# Designing a nanobody against a Sulfitobacter cupredoxin-like protein

A phenylalanine stands on a strand of our target, in a patch of small and hydrophobic residues bordered by acidic ones. The target is an EfeO-type cupredoxin-like domain-containing protein from Sulfitobacter, and the binder is a nanobody. All structures and outcomes here come from computation, with nothing measured in the laboratory.

Target sequence: MLSSYRKSAGALALALSVCAASAMAENRNVLIVDGAYFPALSHVQPGDQVVFTNNATGSHTITGEGDAWTSDAIPVNGSYTLDITAETPTTFSGQTLEEPAFEGAISFD

Starting nanobody: QVQLQESGGGLVQAGGSLRLSCAVSGITASELVVYWYRQAPGKQRELVAIINPRGAYVYADSAKGRFTISRDNTKNTVYLQMDNLKPEDTAVYYCNAFRKASDYWGQGTQVTVSS

Computed backbone of the complex, before any changes:
């Protein structure tokens, strides 16, 4: 954490490391509706969370590309929180009863 | 190349109607989830309506009962019919589409509702 060239810079470096991570971590909200995600594309950084809230008419399961993660069944009005890392695949898909599977994505730009 | 182009905006008196069009090229519109957003000066962009490939739709509370989203597959176009317009509906309206991890935006069409 501390660097060899510090003084007030060392305290600044610690503060920047801790505060920057905390200050830049954000929750992104995604609604699950019948047949779509809103928004379909979320702009994120590693350390963010994406909170999926199921406003559709049936339970919904989301799977990240390559089965990298799964929400398991999210009940109606339930939620699932995805922790974003640099390794999180950018696409995900899921299905609500009576709808074909549909996709969403995250973007690190 | 997928492209979206909005049209149908303009100046209208309160209580009037407009129909916005989102012409889709480069892909069949029925393969897209299409969103209508709007953004008033100095405000954040907000959702108006969604239509999915199966024709299911969702409306924001501000649009319910006054706006209707629809798709004409023969013209490859998504519409937003806006009735009983109010001054607070004044904004630039954007269509937005998503497919295969890509996000597409039109350039927007201005709607101005005078009192």
């Amino acid at each position: 954490m501390l660097s060899s060239y510090r003084k007030s810079a060392g305290a600044l470096a610690l503060a920047l490391s801790v505060c920057a991570a905390s200050a830049m971590a954000e929750n992104r909200n995604v609604l699950i509706v019948d047949g779509a995600y809103f928004p379909a594309l979320s702009h994120v950084q590693p350390g963010d969370q994406v909170v999926f809230t199921n406003n559709a008419t049936g339970s919904h399961t989301i799977t990240g590309e390559g089965d990298a993660w799964t929400s398991d069944a999210i009940p109606v009005n339930g939620s699932y929180t995805l922790d974003i890392t640099a390794e999180t695949p950018t696409t995900f898909s899921g299905q609500t009863l009576e709808e074909p599977a549909f996709e969403g994505a995250i973007s690190f730009d | 190349q997928v492209q979206l182009q909005e049209s149908g905006g303009g100046l209208v008196q309160a209580g009037g109607s407009l129909r916005l069009s989102c012409a889709v090229s480069g892909i069949t519109a029925s393969e897209l989830v299409v969103y209508w957003y709007r953004q008033a000066p100095g405000k954040q962009r907000e959702l108006v309506a969604i239509i999915n490939p199966r024709g299911a739709y969702v409306y924001a509370d501000s649009a319910k009962g006054r706006f209707t989203i629809s798709r004409d597959n023969t013209k490859n176009t998504v519409y937003l019919q806006m009735d009983n317009l109010k001054p607070e509906d004044t904004a630039v309206y954007y269509c937005n589409a998503f497919r295969k991890a890509s996000d597409y935006w039109g350039q927007g069409t201005q709607v101005t509702v005078s009192s």

Numbering runs sequentially along each chain and follows no antibody scheme. That phenylalanine is target Phe38, and the binder meets it with Tyr35 of CDR1 and the framework residues Tyr37 and Leu47. The binder's CDR2 lies along target Val33, Gly35, Glu99 and Pro100, while its CDR3 covers Ala40, Leu41 and the strand from Glu103 to Ala105. Each variant is made from, and compared with, the best design so far, which we call the working design.

## K100R

What happens to binding in the K100R variant?

Result: It likely stays put. Binder Lys100, in CDR3, hydrogen-bonds to target Glu103 through its backbone, and arginine does the same. Exchanging one long, positive side chain for another presumably matters little to a main-chain bond. We keep lysine.

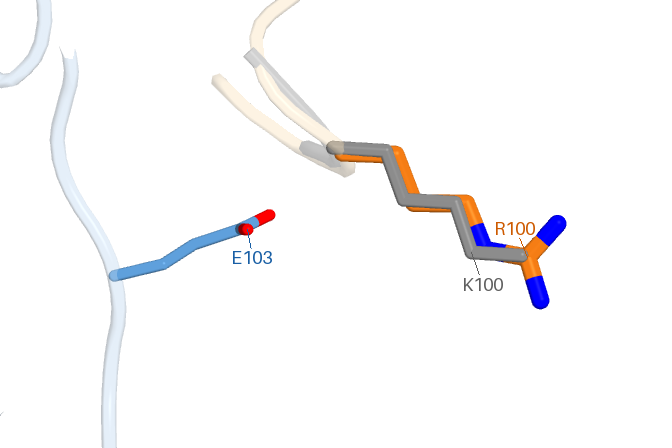
K100R beside target Glu103, with the old side chain gray, the new one orange and the target's residues blue. In every panel, a dashed line is a polar contact in that particular model; the text goes by what most predictions agree on, which may be fewer bonds.

## Y35N

How does predicted affinity change with Y35N?

Result: It falls sharply. Binder Tyr35 hydrogen-bonds to the backbone of target Tyr37 and rests against Phe38 and Ala40. With asparagine, the complex has no reliable modelled arrangement. Asparagine can form hydrogen bonds, but probably lacks the reach and broad surface needed here. Tyrosine stays.

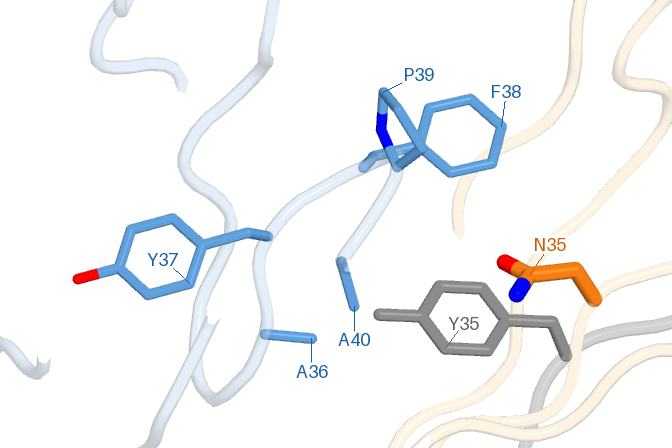
Y35N with target residues Ala36 to Ala40.

## V33I and I50V

Suppose V33I and I50V enter the binder together. What happens to its binding?

Result: It probably weakens. Binder Val33, in CDR1, sits against target Ala36, while Ile50, in CDR2, only grazes target Val33, Ala36 and Phe38. Adding a carbon at one position and removing one at the other leaves the docking uncertain. Either could disturb a close fit, so we cannot assign blame, and we keep neither.

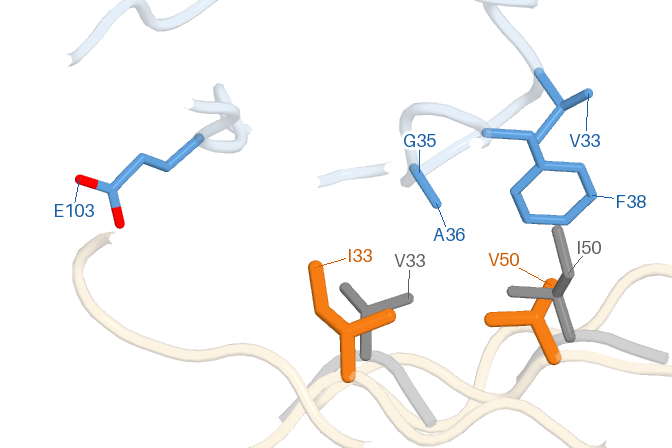
V33I and I50V near target Val33, Gly35, Ala36, Phe38 and Glu103.

## E31L and A56R

Would E31L with A56R hurt how this binder sticks to the target?

Result: No, the pair is predicted to help. Binder position 31, in CDR1, makes no lasting contact as glutamate or leucine. Ala56, in CDR2, makes none either, but arginine there forms salt bridges with target Asp34 and Glu99 and lies against the latter. Both substitutions make the binder more positive, which may suit this acidic site, but their contributions cannot be separated here. Both join the working design.

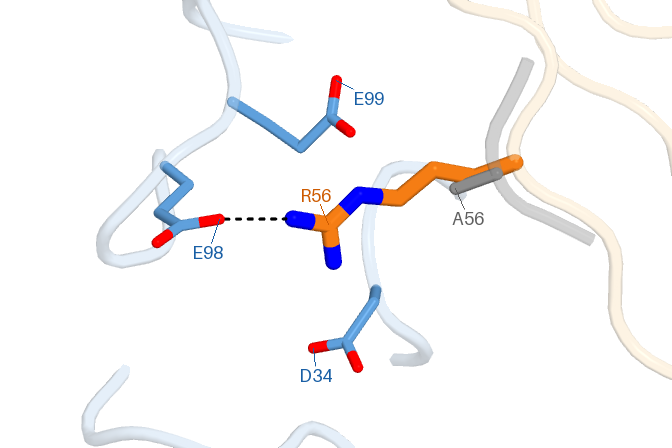
A56R with target Asp34, Glu98 and Glu99.

## Y35I

Is the Y35I variant affinity-enhancing, affinity-reducing or neutral?

Result: Strongly affinity-reducing, by prediction, with no dependable binding geometry. Isoleucine is hydrophobic, but its short, branched side chain cannot supply the binder tyrosine's hydrogen bond to the target Tyr37 backbone. It probably also fits less well against target Phe38 and Ala40. We discard it.

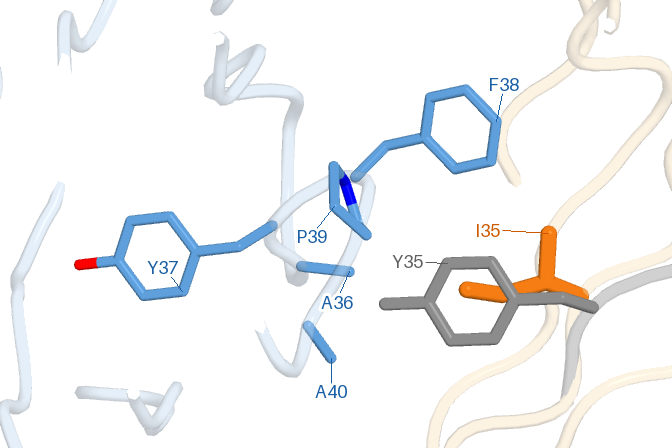
Y35I with target residues Ala36 to Ala40.

## R54S

Does R54S make the binder–target association less stable?

Result: No, computed stability is about the same. Binder Arg54, in CDR2, forms a salt bridge with target Glu99 in the starting design, but in the working design it only leans on Pro100. Serine gives up that contact, which suggests it contributes little. With nothing gained, Arg54 remains.

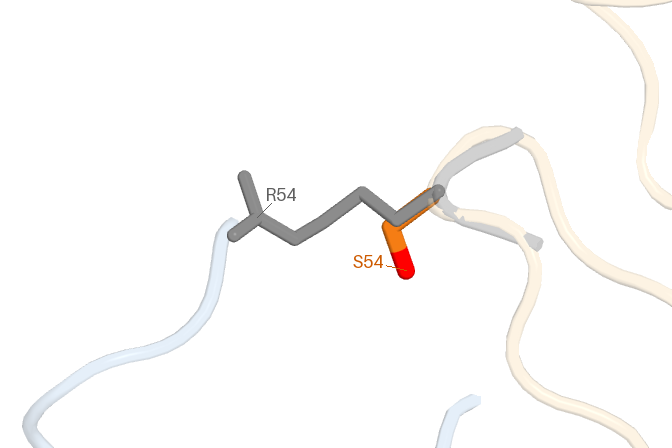
R54S, with the old binder laid onto the new pose and no target residue close enough to draw.

## Y35R and R56E

What happens to binding when Y35R is combined with R56E?

Result: It likely drops steeply, and the binder cannot be placed with confidence. Y35R puts a flexible, charged side chain where a ring meets target Phe38 and Ala40. R56E replaces the salt bridges to target Asp34 and Glu99 with a negative charge they could repel. Either might be harmful, and neither is carried forward.

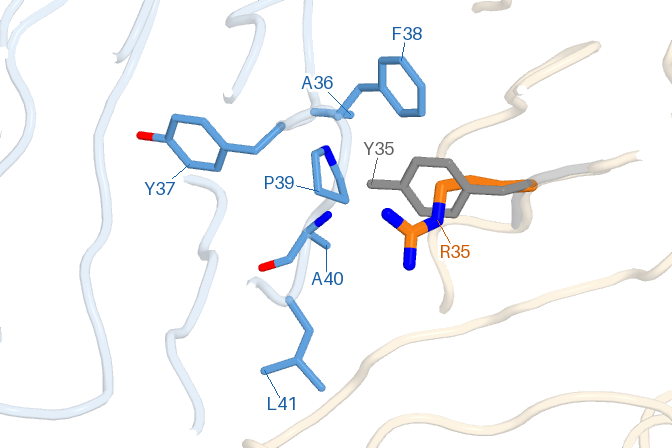
Y35R with target Ala36 to Leu41, the variant laid onto the earlier design's pose.

## Y35L

What change in predicted affinity follows from Y35L?

Result: A large fall, with no well-defined complex. Leucine branches farther from the backbone than isoleucine, yet it too lacks a flat ring for target Phe38 and a donor for the target Tyr37 backbone. Hydrophobicity alone seems insufficient, and the binder keeps Tyr35.

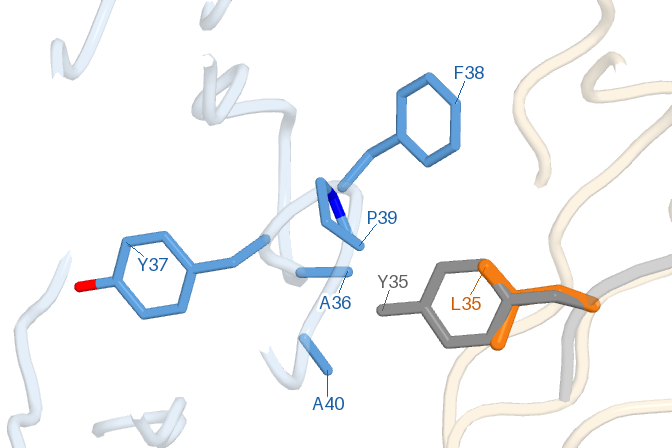
Y35L with target Ala36 to Ala40, the variant laid onto the earlier design's pose.

## F98W

Suppose we introduce F98W. How does binding respond?

Result: It probably weakens greatly. Binder Phe98, in CDR3, nestles against target Ala40, Leu41, Glu103, Gly104 and Ala105. Alanine and glycine let a ring come close to the target's backbone, and the larger tryptophan may not fit that space. No convincing docking emerges, so phenylalanine stays.

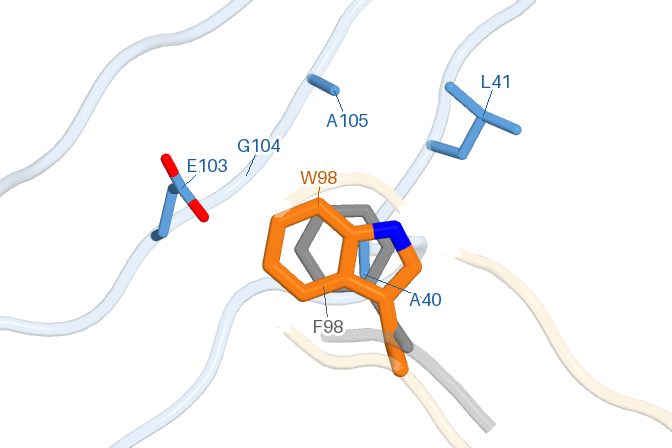
F98W with target Ala40, Leu41, Glu103, Gly104 and Ala105.

## R56V

Would R56V hurt the binder's hold on the target?

Result: No, likely no real effect. Valine loses both salt bridges of binder Arg56, to target Asp34 and Glu99, and merely brushes Asp34. Exposed salt bridges often yield little because their charges are already well solvated by water. We therefore cannot credit these bridges with the gain from E31L and A56R. The working design retains Arg56.

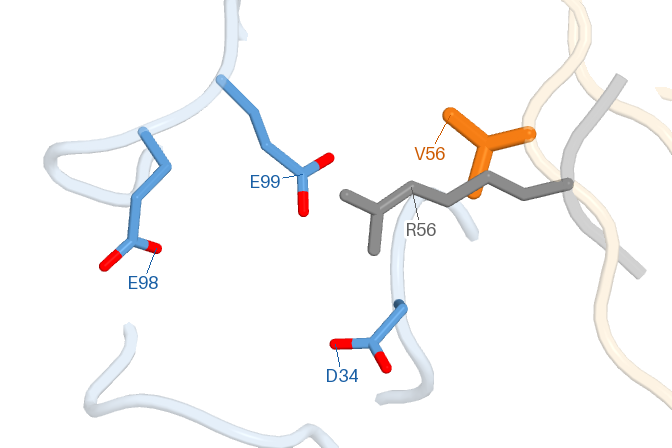
R56V with target Asp34, Glu98 and Glu99.

## V33R

Should we class V33R as affinity-enhancing, affinity-reducing or neutral?

Result: Severely affinity-reducing in the prediction, and the binder's placement becomes uncertain. In the working design, binder Val33 makes only glancing contact with target Gly35 and Ala36. Light contact need not mean spare room, and a long, charged arginine may crowd the interface. We keep valine.

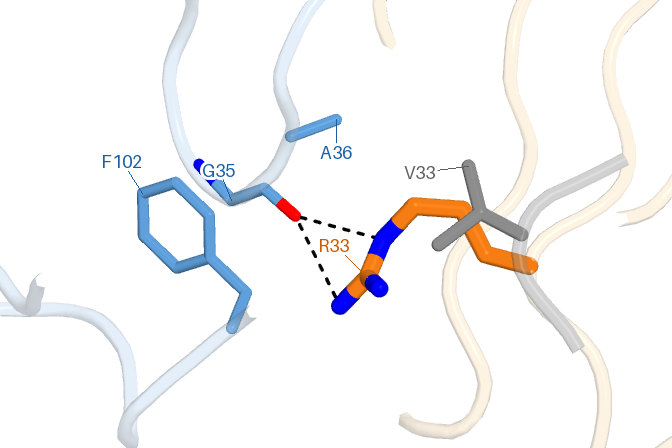
V33R with target Gly35, Ala36 and Phe102.

## Y35H and N52Y

Do Y35H and N52Y together make the association less stable?

Result: Yes, it is expected to become much less stable, with no trustworthy arrangement. Histidine keeps a ring at binder position 35 but has less reach toward the target Tyr37 backbone. In CDR2, Asn52 now hydrogen-bonds to the backbone of target Gly35, where a bulky tyrosine may not fit. We cannot separate the two effects, and we drop both substitutions.

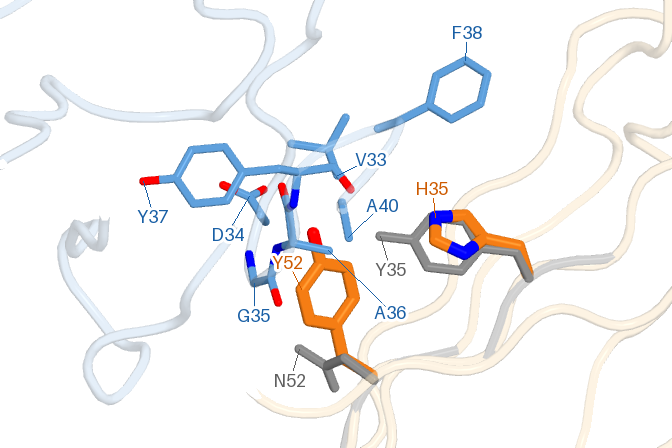
Y35H and N52Y with target Val33 to Phe38 and Ala40, the variant laid onto the earlier design's pose.

## D103E

What happens to binding in the D103E variant?

Result: It likely goes up a great deal. Binder Asp103, in CDR3, lies against target Leu41, and so does glutamate, so the contacts do not explain the gain. Perhaps the extra methylene covers the leucine better while holding the charge farther from it. The substitution enters the working design.

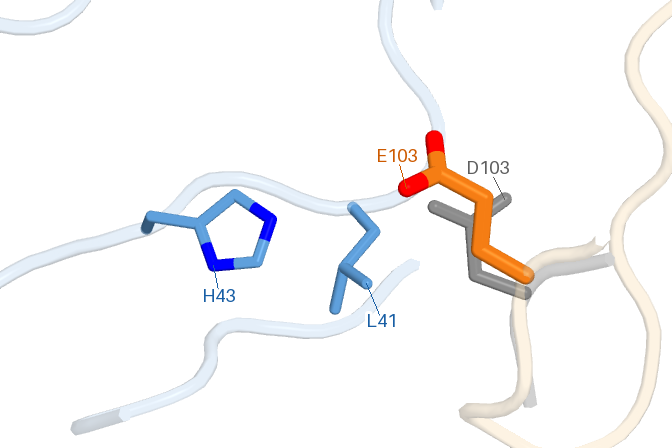
D103E with target Leu41 and His43.

## R99G

How would you describe the change in predicted affinity from R99G?

Result: It rises. Binder Arg99, in CDR3, has no persistent target contact, and glycine only skims target Glu103. Two residues along, however, binder Ala101 gains a backbone hydrogen bond to that same target glutamate. Glycine's flexibility may let the loop settle closer. We carry R99G forward.

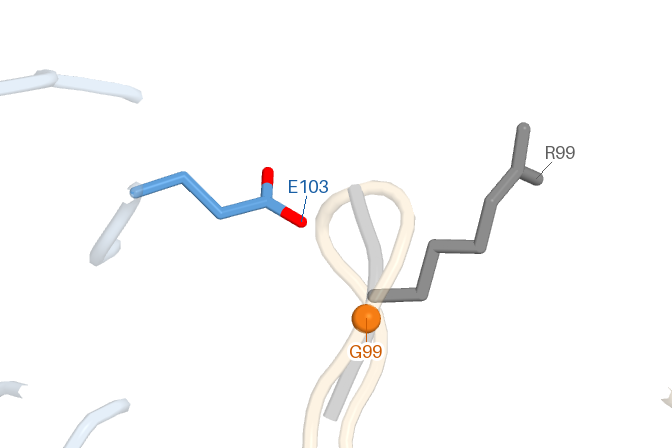
R99G beside target Glu103.

## R54Y

Suppose the binder receives R54Y. What becomes of its binding?

Result: Probably little change at all. Tyrosine rests on target Pro100 just as binder Arg54 does. Aromatic rings often pair well with proline, but no advantage appears here. Together with R54S, this suggests a tolerant position, and we leave it as arginine.

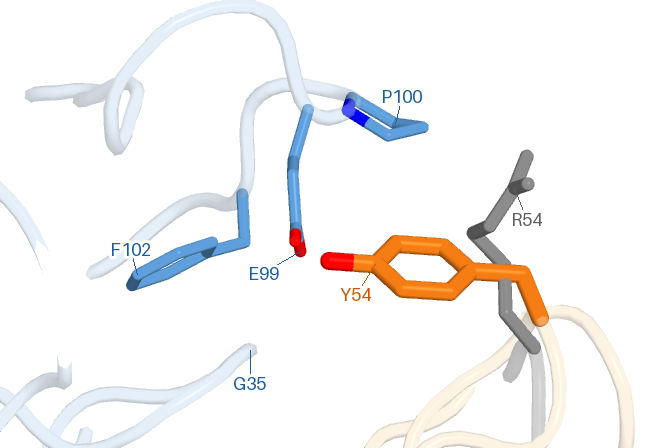
R54Y with target Gly35, Glu99, Pro100 and Phe102.

## Y35Q

Would Y35Q hurt how the binder sticks?

Result: Yes, it is predicted to hurt badly, leaving no settled geometry. Glutamine reaches farther than asparagine and can donate a hydrogen bond, but offers no ring to target Phe38 and Ala40. Binder Tyr35, which stays, seems to succeed by combining packing with a precisely placed bond to the target Tyr37 backbone.

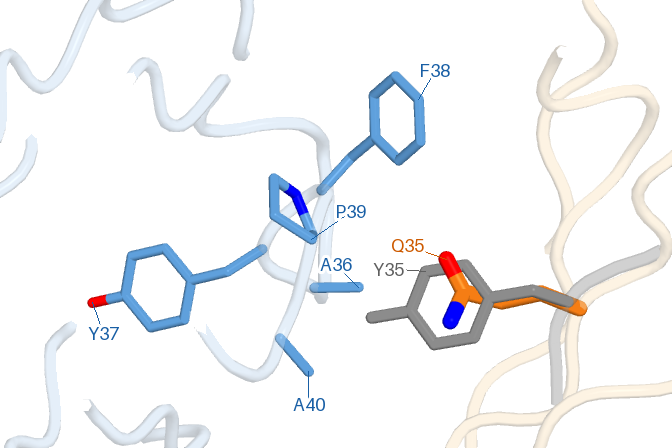
Y35Q with target Ala36 to Ala40, the variant laid onto the earlier design's pose.

## R54L and F98D

Is R54L with F98D affinity-enhancing, affinity-reducing or neutral?

Result: Heavily affinity-reducing as modelled, with the docking unresolved. R54L alters the contact with target Pro100. F98D replaces the ring against target Ala40, Leu41 and Glu103 to Ala105 with a small acid. Since binder position 54 tolerates serine and tyrosine, F98D is the likelier cause, though it is not tested alone. Neither is kept.

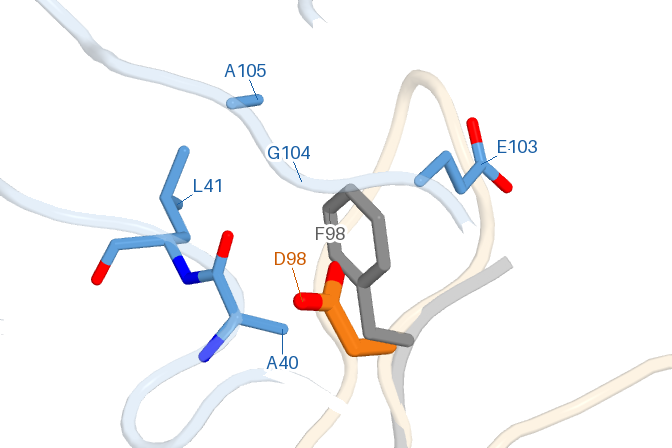
F98D with target Ala40, Leu41 and Glu103 to Ala105, the variant laid onto the earlier design's pose.

## The overall best design

The best design carries E31L, A56R, R99G and D103E. It is predicted to bind far better than the starting nanobody, and its interface is modelled with confidence.

Final sequence: QVQLQESGGGLVQAGGSLRLSCAVSGITASLLVVYWYRQAPGKQRELVAIINPRGRYVYADSAKGRFTISRDNTKNTVYLQMDNLKPEDTAVYYCNAFGKASEYWGQGTQVTVSS

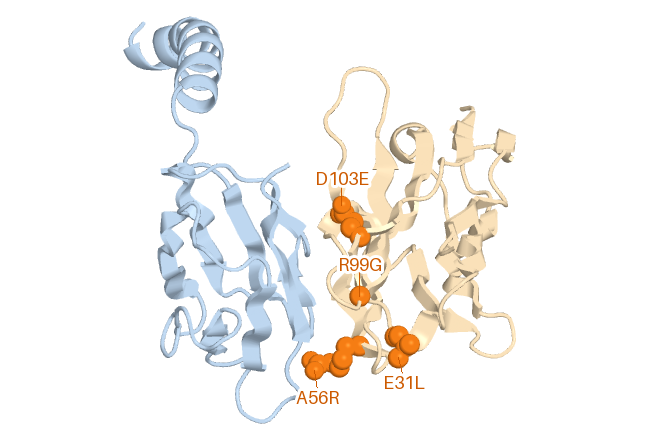
The whole final complex, with the target pale blue, the binder pale orange and the side chains that differ from the start as orange spheres.

## What this target wants from a binder

The predictions favor two aromatic anchors. Binder position 35 calls for tyrosine, bonded to the target Tyr37 backbone and packed against Phe38 and Ala40. Binder position 98 calls for phenylalanine, fitted between target Ala40, Leu41 and the Glu103 to Ala105 strand. Binder Tyr37, Leu47 and Val58 add packing and Asn52 adds a hydrogen bond, though none is varied alone.

In CDR3, the predictions favor glutamate over aspartate at position 103, against target Leu41, and glycine at 99, with the backbones of residues 100 and 101 bonding to target Glu103. Binder Leu31 and Arg56 are favored as a pair, although valine serves about as well at 56. Position 54 accepts arginine, serine or tyrosine, and position 100 accepts lysine or arginine.

The predictions argue against replacing Tyr35 with an aliphatic or amide side chain, enlarging Phe98 to tryptophan, or putting arginine at binder position 33. Acids at binder positions 56 and 98 are also suspect, though each appears only alongside another substitution.